Side-chain swaps in a minibinder against acylphosphatase

The target was an acylphosphatase from Bdellovibrionota: MLQMTLIIKGKVQRVGFRYSVVDFVHSEKLPIVGHVRNMPDGSVHVIAQGDIEALKELHRFCTKGPPRAEVREVEQDLIQINKAEFSDFVVLAD

The starting binder was: SAEEVIRELEELIRSLERRARRLIRRHPGDEELRRLLRKLREDLIEEKEYHRENPGAPYMIIRIQFKGELQ

The predicted pose of the binder on its target:
Amino acid sequence: MLQMTLIIKGKVQRVGFRYSVVDFVHSEKLPIVGHVRNMPDGSVHVIAQGDIEALKELHRFCTKGPPRAEVREVEQDLIQINKAEFSDFVVLAD
Amino acid sequence: SAEEVIRELEELIRSLERRARRLIRRHPGDEELRRLLRKLREDLIEEKEYHRENPGAPYMIIRIQFKGELQ
């Protein structure tokens, strides 16, 4: 099982990015837990725990973002973990 | 640039191959680890090909850490 952390930079806040990520995880029924949040530096951060196949789908979605987003850079960290540490996939408030 | 991302991905793939050999040596019966390492390599190759086909794609930085590789 892996934890994926994404740091997403560009025009990514105030474009519905966070909610589109949660919608994607839930509508595709991805077995992923974690959260997405805005950061003070203007980036969007995702923490996602799941299998590599599901995490790959989420990463692909985040590289494009919703239609109003302009993703310029994505940093991805993958760390091997023993078990899930969250219970759902949610937006964390600003 | 796409060229920088591709070069970094090629280096990461080579690094992953070296690290994979060490990890498999340390855990010789771990078939889940072997599957994970193979899939990660395949995913990095796909990412590289994507950037060749899409030079306007976002700049990409990828880091991978396994248990037992810390430091």
């Amino acid at each position: 099982m892996l934890q994926m952390t994404l740091i997403i930079k560009g025009k990514v806040q105030r474009v519905g990015f966070r909610y589109s990520v949660v919608d994607f995880v839930h509508s595709e029924k991805l077995p992923i837990v974690g959260h997405v949040r805005n950061m003070p530096d203007g980036s969007v951060h995702v923490i996602a725990q799941g299998d590599i196949e599901a995490l790959k789908e989420l990463h692909r979605f985040c590289t494009k973002g919703p239609p109003r987003a302009e993703v310029r850079e994505v940093e991805q960290d993958l760390i091997q973990i023993n078990k899930a540490e969250f219970s759902d996939f949610v937006v964390l408030a600003d | 640039s796409a060229e920088e991302v591709i070069r970094e991905l090629e280096e990461l793939i080579r690094s992953l191959e070296r690290r994979a050999r060490r990890l498999i040596r340390r855990h010789p019966g771990d078939e889940e680890l072997r599957r994970l390492l193979r899939k990660l390599r395949e995913d990095l190759i796909e990412e590289k090909e994507y950037h060749r086909e899409n030079p306007g794609a976002p700049y990409m930085i990828i880091r991978i850490q396994f248990k037992g590789e810390l430091q």

All structures and binding outcomes here came from computed models of the complex, not from measurement.

Mutant 1. Versus the starting design, the Ile61Val mutant was predicted to be an about equally good binder. Ile61, in the binder's strand, made backbone hydrogen bonds with target Val74 and Gln76 and rested against target Glu75. Valine, also β-branched and well suited to strands, did the same. The starting design remained the parent sequence, the best design so far and the base for the next swap.

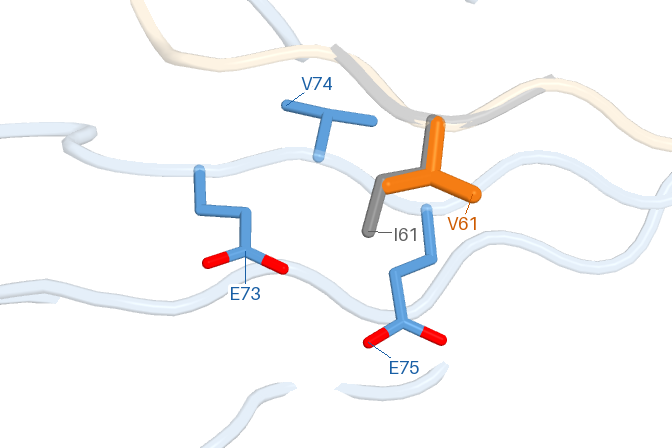
Ile61Val, with the old side chain in gray, the new one in orange, and target Glu73, Val74 and Glu75 in blue. These views use one predicted model apiece and draw its polar contacts as dashes; a bond that most other predictions lack is treated as absent in the text.

Mutant 2. In the His27Tyr + Ile61Val mutant, modelled binding was about as strong as in the parent sequence. Binder position 27 lay in a loop, where neither histidine nor tyrosine made lasting contact with the target. Val61 again reproduced the contacts of isoleucine. Neither swap was kept.

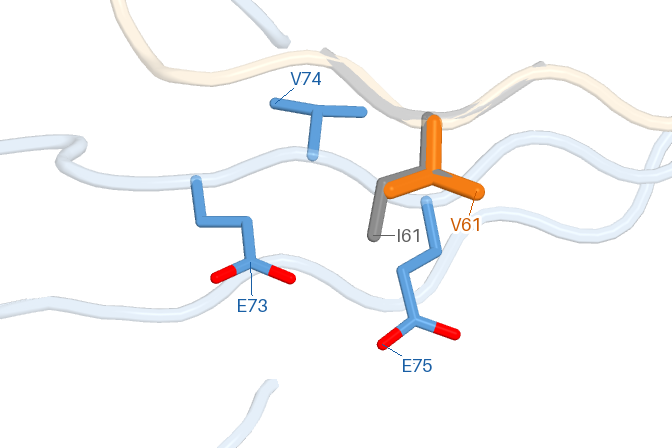
Ile61Val beside target Glu73, Val74 and Glu75.

Mutant 3. With Glu46Ile + Ile61Ser, the binder ranked below the parent sequence in predicted binding. Glu46, on the binder's second helix, had formed salt bridges with target Lys56 and Arg60, whereas uncharged isoleucine only grazed Lys56. Ser61 kept the backbone bonds but no longer leaned on target Glu75. Binder Met60 also left target His59 and Val74, although binder Ile62 gained contact with target Gln76. Either swap could have caused the decline.

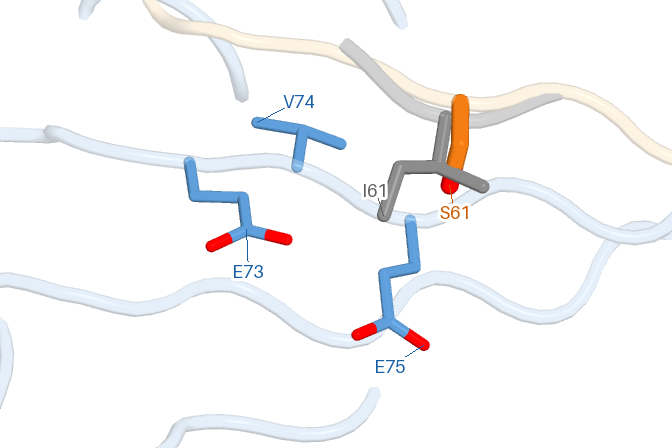
Ile61Ser with target Glu73, Val74 and Glu75.

Mutant 4. Against the parent sequence, Leu40His + Tyr59Asn was predicted to be a far weaker binder. Leu40, on the second helix, had made hydrophobic contact with target Ile52. Tyr59, in the strand, had paired its backbone with target Arg72 and Val74 and lain against Glu73. Both replacements were more polar, but the mutant could not be placed reliably on the target, and their effects could not be separated.

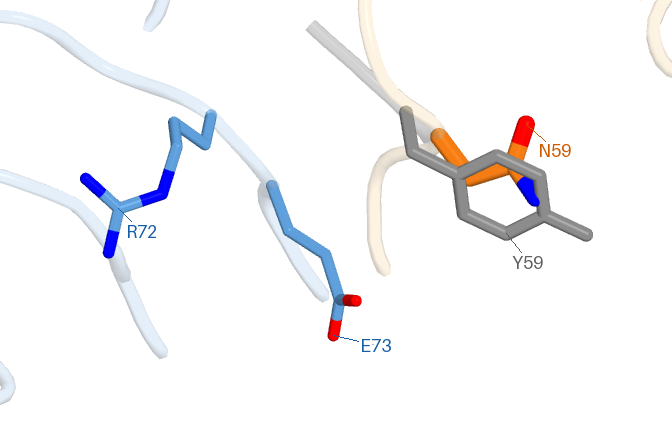
Tyr59Asn laid onto the parent sequence's pose, with target Arg72 and Glu73.

Mutant 5. In the Ile62Val + Lys67Val mutant, computed binding was weaker than in the parent sequence. Binder position 62 only brushed target Gln76 with either side chain. Lys67, in the loop after the strand, had lain against target Gln80 and hydrogen-bonded to it and to Asn82, while valine scarcely reached Gln80. Binder Phe66 settled against that glutamine, and binder Met60 lost target Val74. Losing the lysine's polar contacts seemed the likelier cause, though it was not isolated.

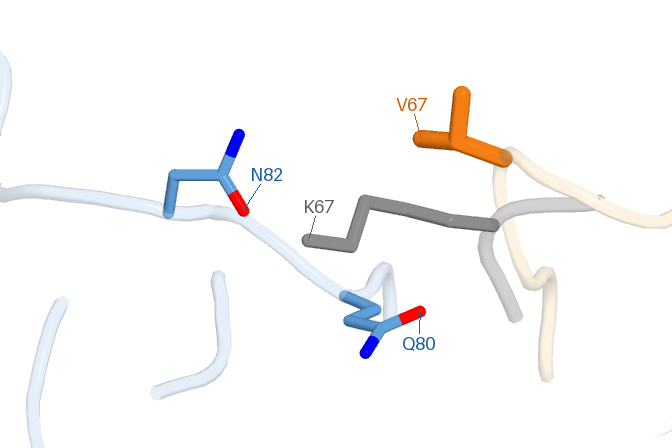
Lys67Val near target Gln80 and Asn82.

Mutant 6. With Ile61Trp, the binder fell far below the parent sequence in predicted affinity. Tryptophan still touched target Glu75 and kept the backbone bond to Gln76, but the bond to Val74 was gone. Farther away, binder Arg35, Leu36 and Pro58 lost target Glu53, Ile52 and Thr63, respectively. The bulky indole probably disturbed the strand pairing and, through it, the seating of the helix.

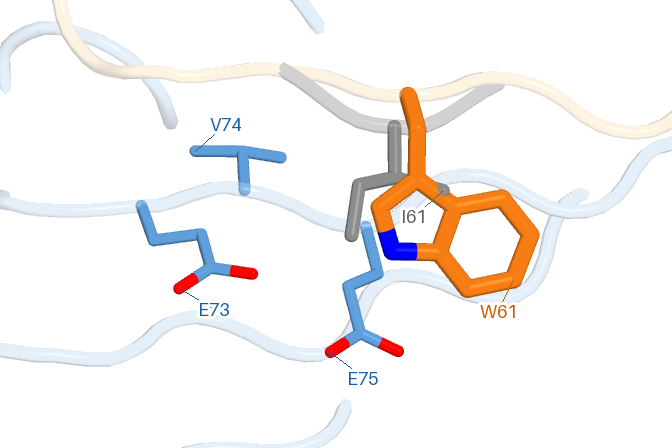
Ile61Trp alongside target Glu73, Val74 and Glu75.

Mutant 7. Versus the parent sequence, the Glu46Asp mutant was expected to be the weaker binder. Aspartate kept the negative charge and the salt bridge with target Lys56, but not the bridge with target Arg60. On the same helix, binder Arg35 and Leu36 lost target Glu53 and Ile52. Being one methylene shorter, aspartate apparently lacked the reach to engage Arg60 as well.

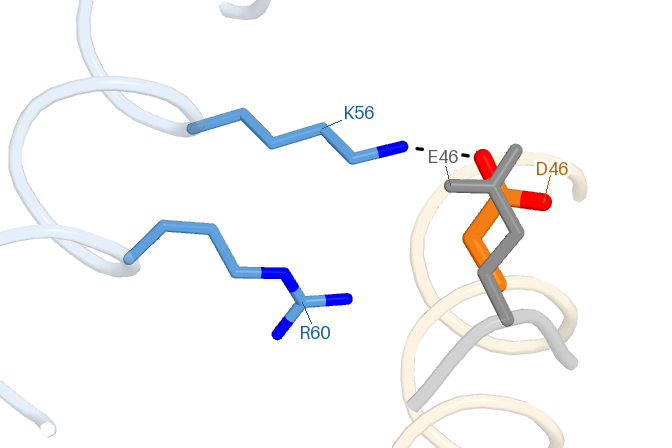
Glu46Asp with target Lys56 and Arg60.

Mutant 8. In the Asp43Glu + Arg63Val mutant, the predicted hold on the target was far weaker than in the parent sequence. Asp43, on the second helix, had formed a salt bridge with target Lys56. Arg63, in the strand, had bridged target Glu75 and Asp77 while its backbone paired with Gln76 and Leu78. Valine removed the charge that complemented those acids, and glutamate lengthened the helix side chain. No dependable bound arrangement emerged to show which mattered more.

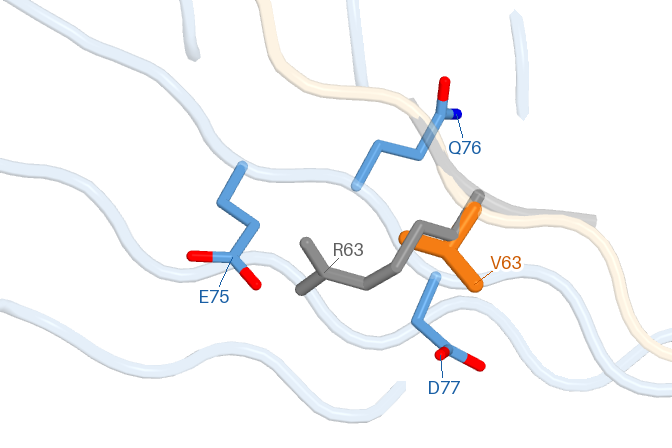
Arg63Val beside target Glu75, Gln76 and Asp77.

Mutant 9. With Leu40Tyr + Lys67Tyr, the binder was computed to rank far below the parent sequence. Its position on the target became uncertain, so no new contacts could be read. A large phenol ring may have fitted poorly where Leu40 had met target Ile52, or failed to replace the hydrogen bond from Lys67 to target Asn82.

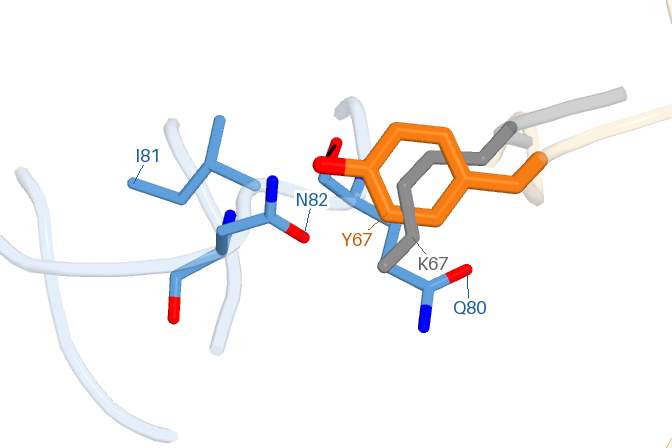
Lys67Tyr near target Gln80, Ile81 and Asn82.

Mutant 10. Compared with the parent sequence, Lys39Arg + Gln65Val was predicted to be a much weaker binder. Lys39, on the second helix, had rested on target Ile52 and formed a salt bridge with Glu53, close to the like charge of target Lys56. Gln65 had paired its backbone with target Leu78 and Gln80 and touched Ile79. Arginine preserves charge and valine usually suits strands, so with no trustworthy model of the complex, the drop went unexplained.

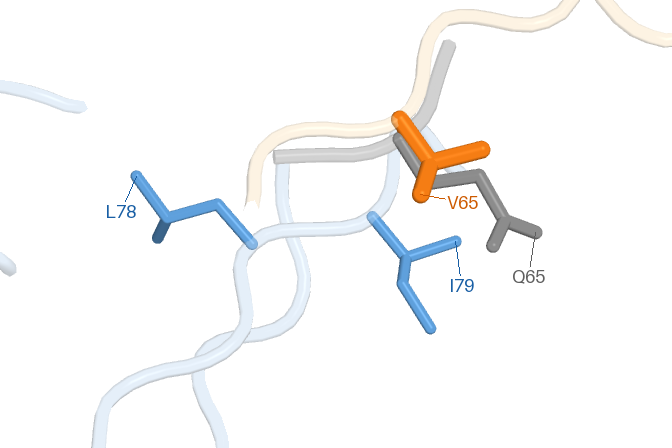
Gln65Val with target Leu78 and Ile79.

Mutant 11. In the Leu40Ser + Pro58Asp mutant, modelled binding was far weaker than in the parent sequence. Pro58, in the loop leading into the binder's strand, had nestled against target Thr63, Val71 and Arg72. Aspartate replaced its rigid nonpolar ring with a charge, and serine removed most of the side chain that had met target Ile52. Either loss of nonpolar surface could explain why the mutant found no clear binding position.

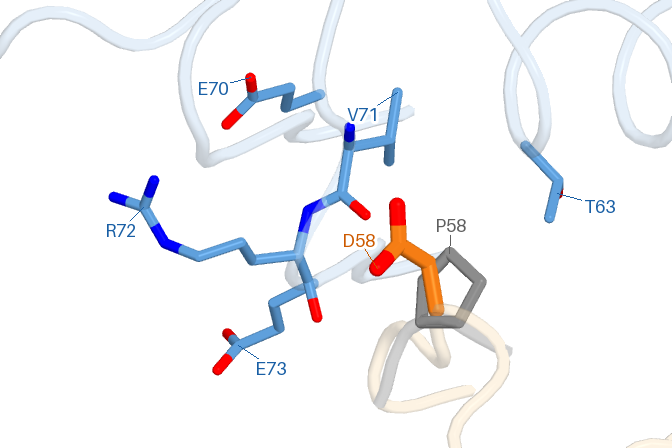
Pro58Asp laid onto the parent sequence's pose, with target Thr63, Glu70, Val71, Arg72 and Glu73.

Mutant 12. With Glu46Ala + Ile61Arg, predicted binding ranked far below that of the parent sequence. Alanine gave up the salt bridges with target Lys56 and Arg60. Arg61 kept the backbone pairing but lost contact with target Glu75, forming no salt bridge despite the opposite charge. Binder Arg35 and Met60 also lost target Glu53 and Val74, while binder Ile62 gained target Gln76. Both swaps plausibly contributed.

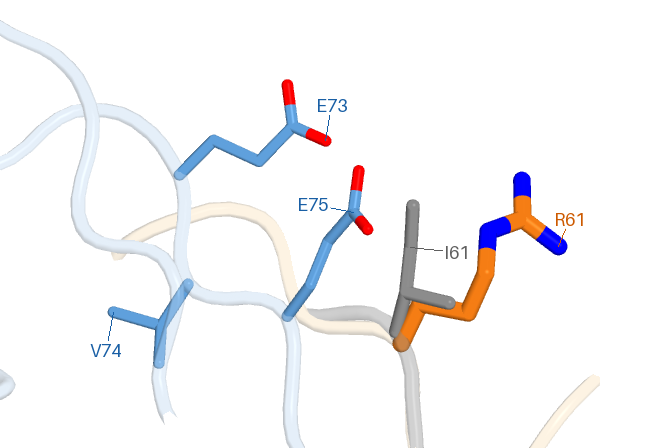
Ile61Arg beside target Glu73, Val74 and Glu75.

Mutant 13. Versus the parent sequence, the Met60Leu + Ile61Val mutant was predicted to be the stronger binder. Leu60 sat against target His59 and Val74 as methionine had, and Val61 kept the contacts of isoleucine. Since Ile61Val alone had been neutral, the gain pointed to Met60Leu, at least in this pairing. The unchanged contacts did not explain it, though leucine's lower flexibility may have helped. Both swaps were carried into the new parent sequence.

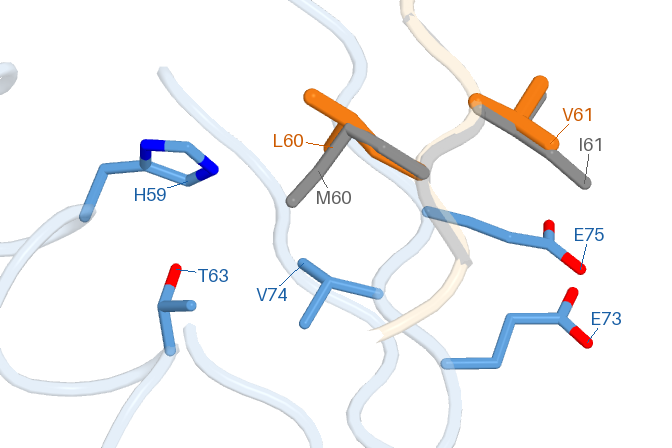
Met60Leu + Ile61Val with target His59, Thr63, Glu73, Val74 and Glu75.

Mutant 14. In the Ile62Gln + Phe66Leu mutant, expected binding was far weaker than in the parent sequence. Ile62 in the strand and Phe66 in the following loop had only skimmed target Gln76 and Gln80, respectively, yet the mutant could not be docked with any certainty. Such light contacts did not account for the loss. One or both residues may have supported the binder's own fold.

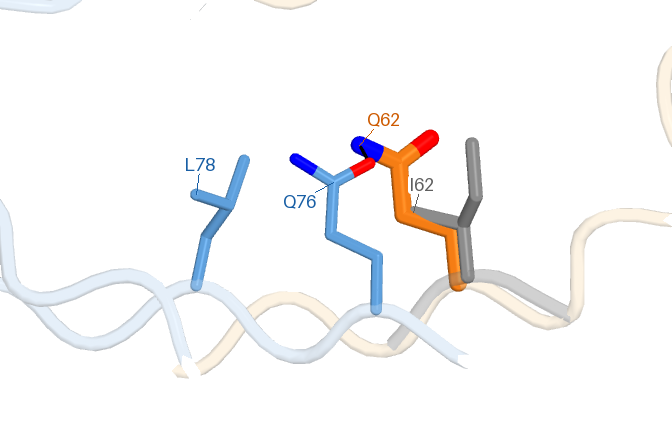
Ile62Gln near target Gln76 and Leu78.

Mutant 15. With Asp43Tyr, the binder ranked above the parent sequence in predicted binding. Aspartate had engaged only target Lys56. Tyrosine gave up that salt bridge but lay against target Ile52, Lys56, Gln76 and Leu78 and hydrogen-bonded to Gln76. Its ring probably filled space between the target's helix and strand that aspartate had left open. Nearby, target Arg60 exchanged its salt bridge with binder Glu46 for one with Glu47 and gained contact with binder Tyr50. Binder Ile62 closed onto target Gln76, Leu36 left target Ile52, and Lys39 no longer sat near the like charge of target Lys56. This mutant became the parent sequence.

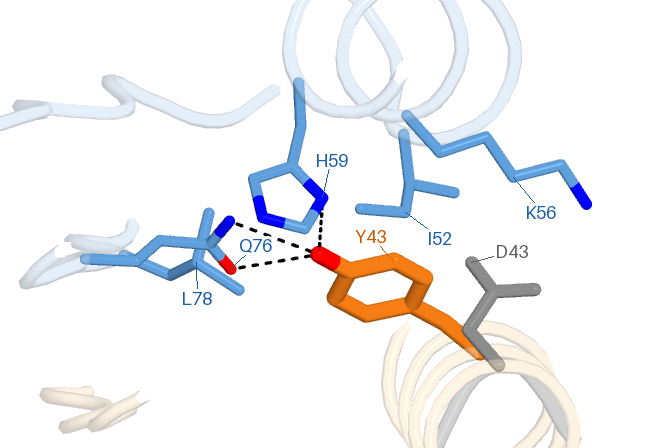
Asp43Tyr among target Ile52, Lys56, His59, Gln76 and Leu78.

Mutant 16. Against the new parent sequence, Glu46Asp was modelled as an about equally good binder. Aspartate lay against target Lys56 and kept the salt bridge to it. The same swap had cost the bridge to target Arg60 in mutant 7, but binder Glu47 now supplied that bridge, so extra reach at position 46 was presumably no longer needed. The swap was not kept.

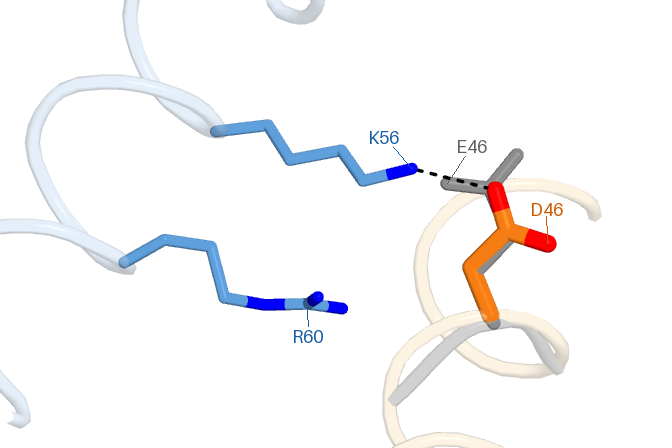
Glu46Asp beside target Lys56 and Arg60.

Mutant 17. In the Leu40Asn mutant, computed binding was far weaker than in the parent sequence. The binder shifted on the target, and Asn40 lost target Ile52 and only grazed Val91. Binder Ile62, Gln65 and Phe66 lost their packing against target Gln76, Ile79 and Gln80. Asparagine is near leucine in size but polar, so this lone swap suggested that Leu40 was a hydrophobic anchor, consistent with the mutants carrying histidine, tyrosine or serine there.

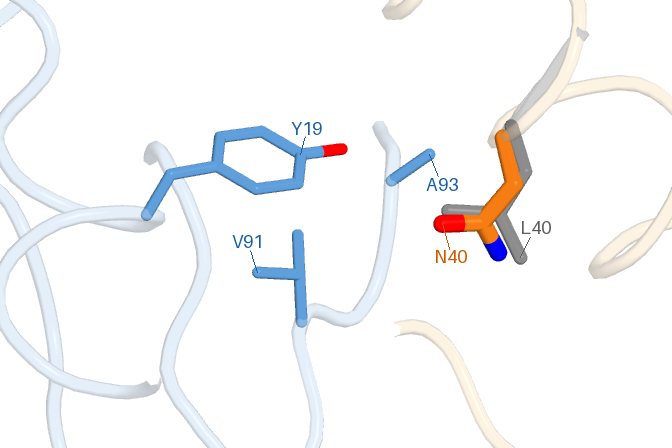
Leu40Asn, with the old binder laid onto the new pose, near target Tyr19, Val91 and Ala93.

Mutant 18. With Leu60Gln + Ile62Val, the binder was predicted to rank alongside the parent sequence. Gln60 traded leucine's packing against target His59 and Val74 for hydrogen bonds with His59 and Gln76, while the shorter Val62 made only faint contact with target Gln76. The new polar bonds may have offset the lost packing. The parent sequence stayed as it was.

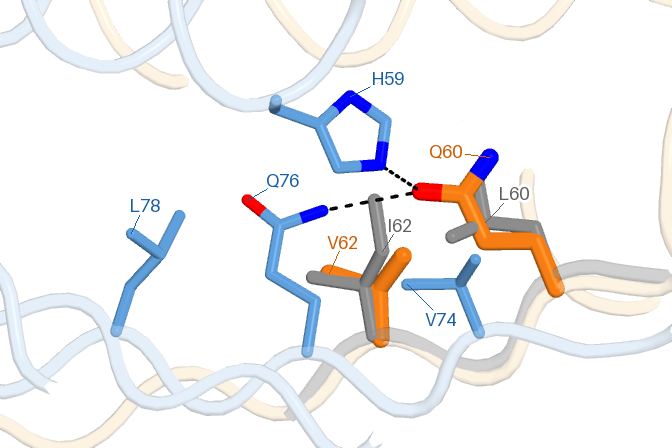
Leu60Gln + Ile62Val with target His59, Val74, Gln76 and Leu78.

Mutant 19. Versus the parent sequence, Pro58Ser + Gln65Val was expected to be a far weaker binder. Ser58 still touched target Val71 and Arg72 but lost proline's contacts with Thr63 and Glu73. Val65 retained the backbone bonds to target Leu78 and Gln80 and the contact with Ile79. The visible losses pointed to the proline, but Gln65Val had also been part of mutant 10 and could not be cleared.

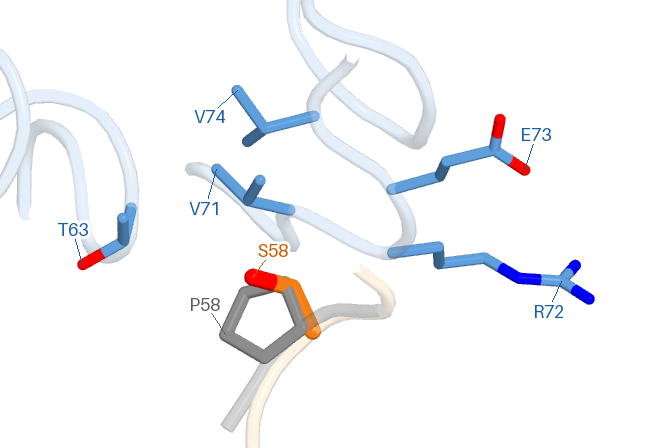
Pro58Ser near target Thr63, Val71, Arg72, Glu73 and Val74.

The best design was mutant 15, which carried Asp43Tyr + Met60Leu + Ile61Val. It had a confidently modelled interface and was predicted to bind far better than the start. Its sequence was: SAEEVIRELEELIRSLERRARRLIRRHPGDEELRRLLRKLREYLIEEKEYHRENPGAPYLVIRIQFKGELQ

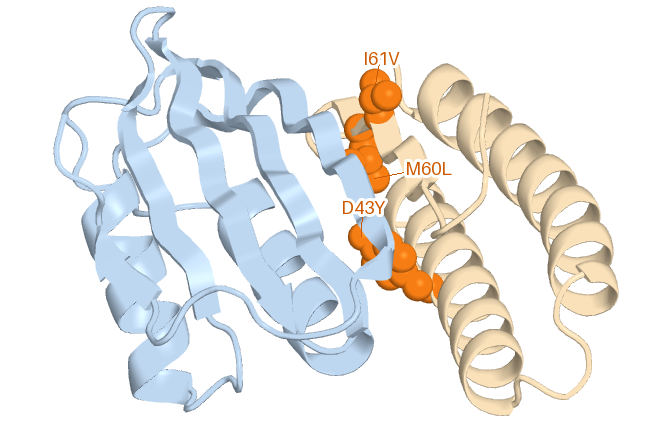
The whole final complex, with the target in pale blue, the binder in pale orange, and side chains that differ from the start as orange spheres.

For this target, the predictions favored a binder strand whose backbone at positions 59, 61, 63 and 65 paired with the target strand from Arg72 to Gln80. Binder position 61 did best with β-branched isoleucine or valine. Position 60 favored leucine over methionine against target His59 and Val74, with hydrogen-bonding glutamine comparable in a double swap. The best design also retained Pro58, Tyr59, Ile62, Gln65 and Phe66, along with Arg63 opposite target Asp77 and Lys67 reaching target Asn82, though these were only ever changed in pairs of swaps.

On the binder's second helix, the predictions favored leucine at 40 against target Ile52, tyrosine at 43 spanning the target's helix and strand, and acidic side chains at 46 and 47 that together reached target Lys56 and Arg60. They argued against a polar residue at 40, bulky tryptophan at 61, and shortening an acid when that left target Arg60 without a partner. Less directly, they disfavored removing the proline at 58 or the charges at 46, 63 and 67.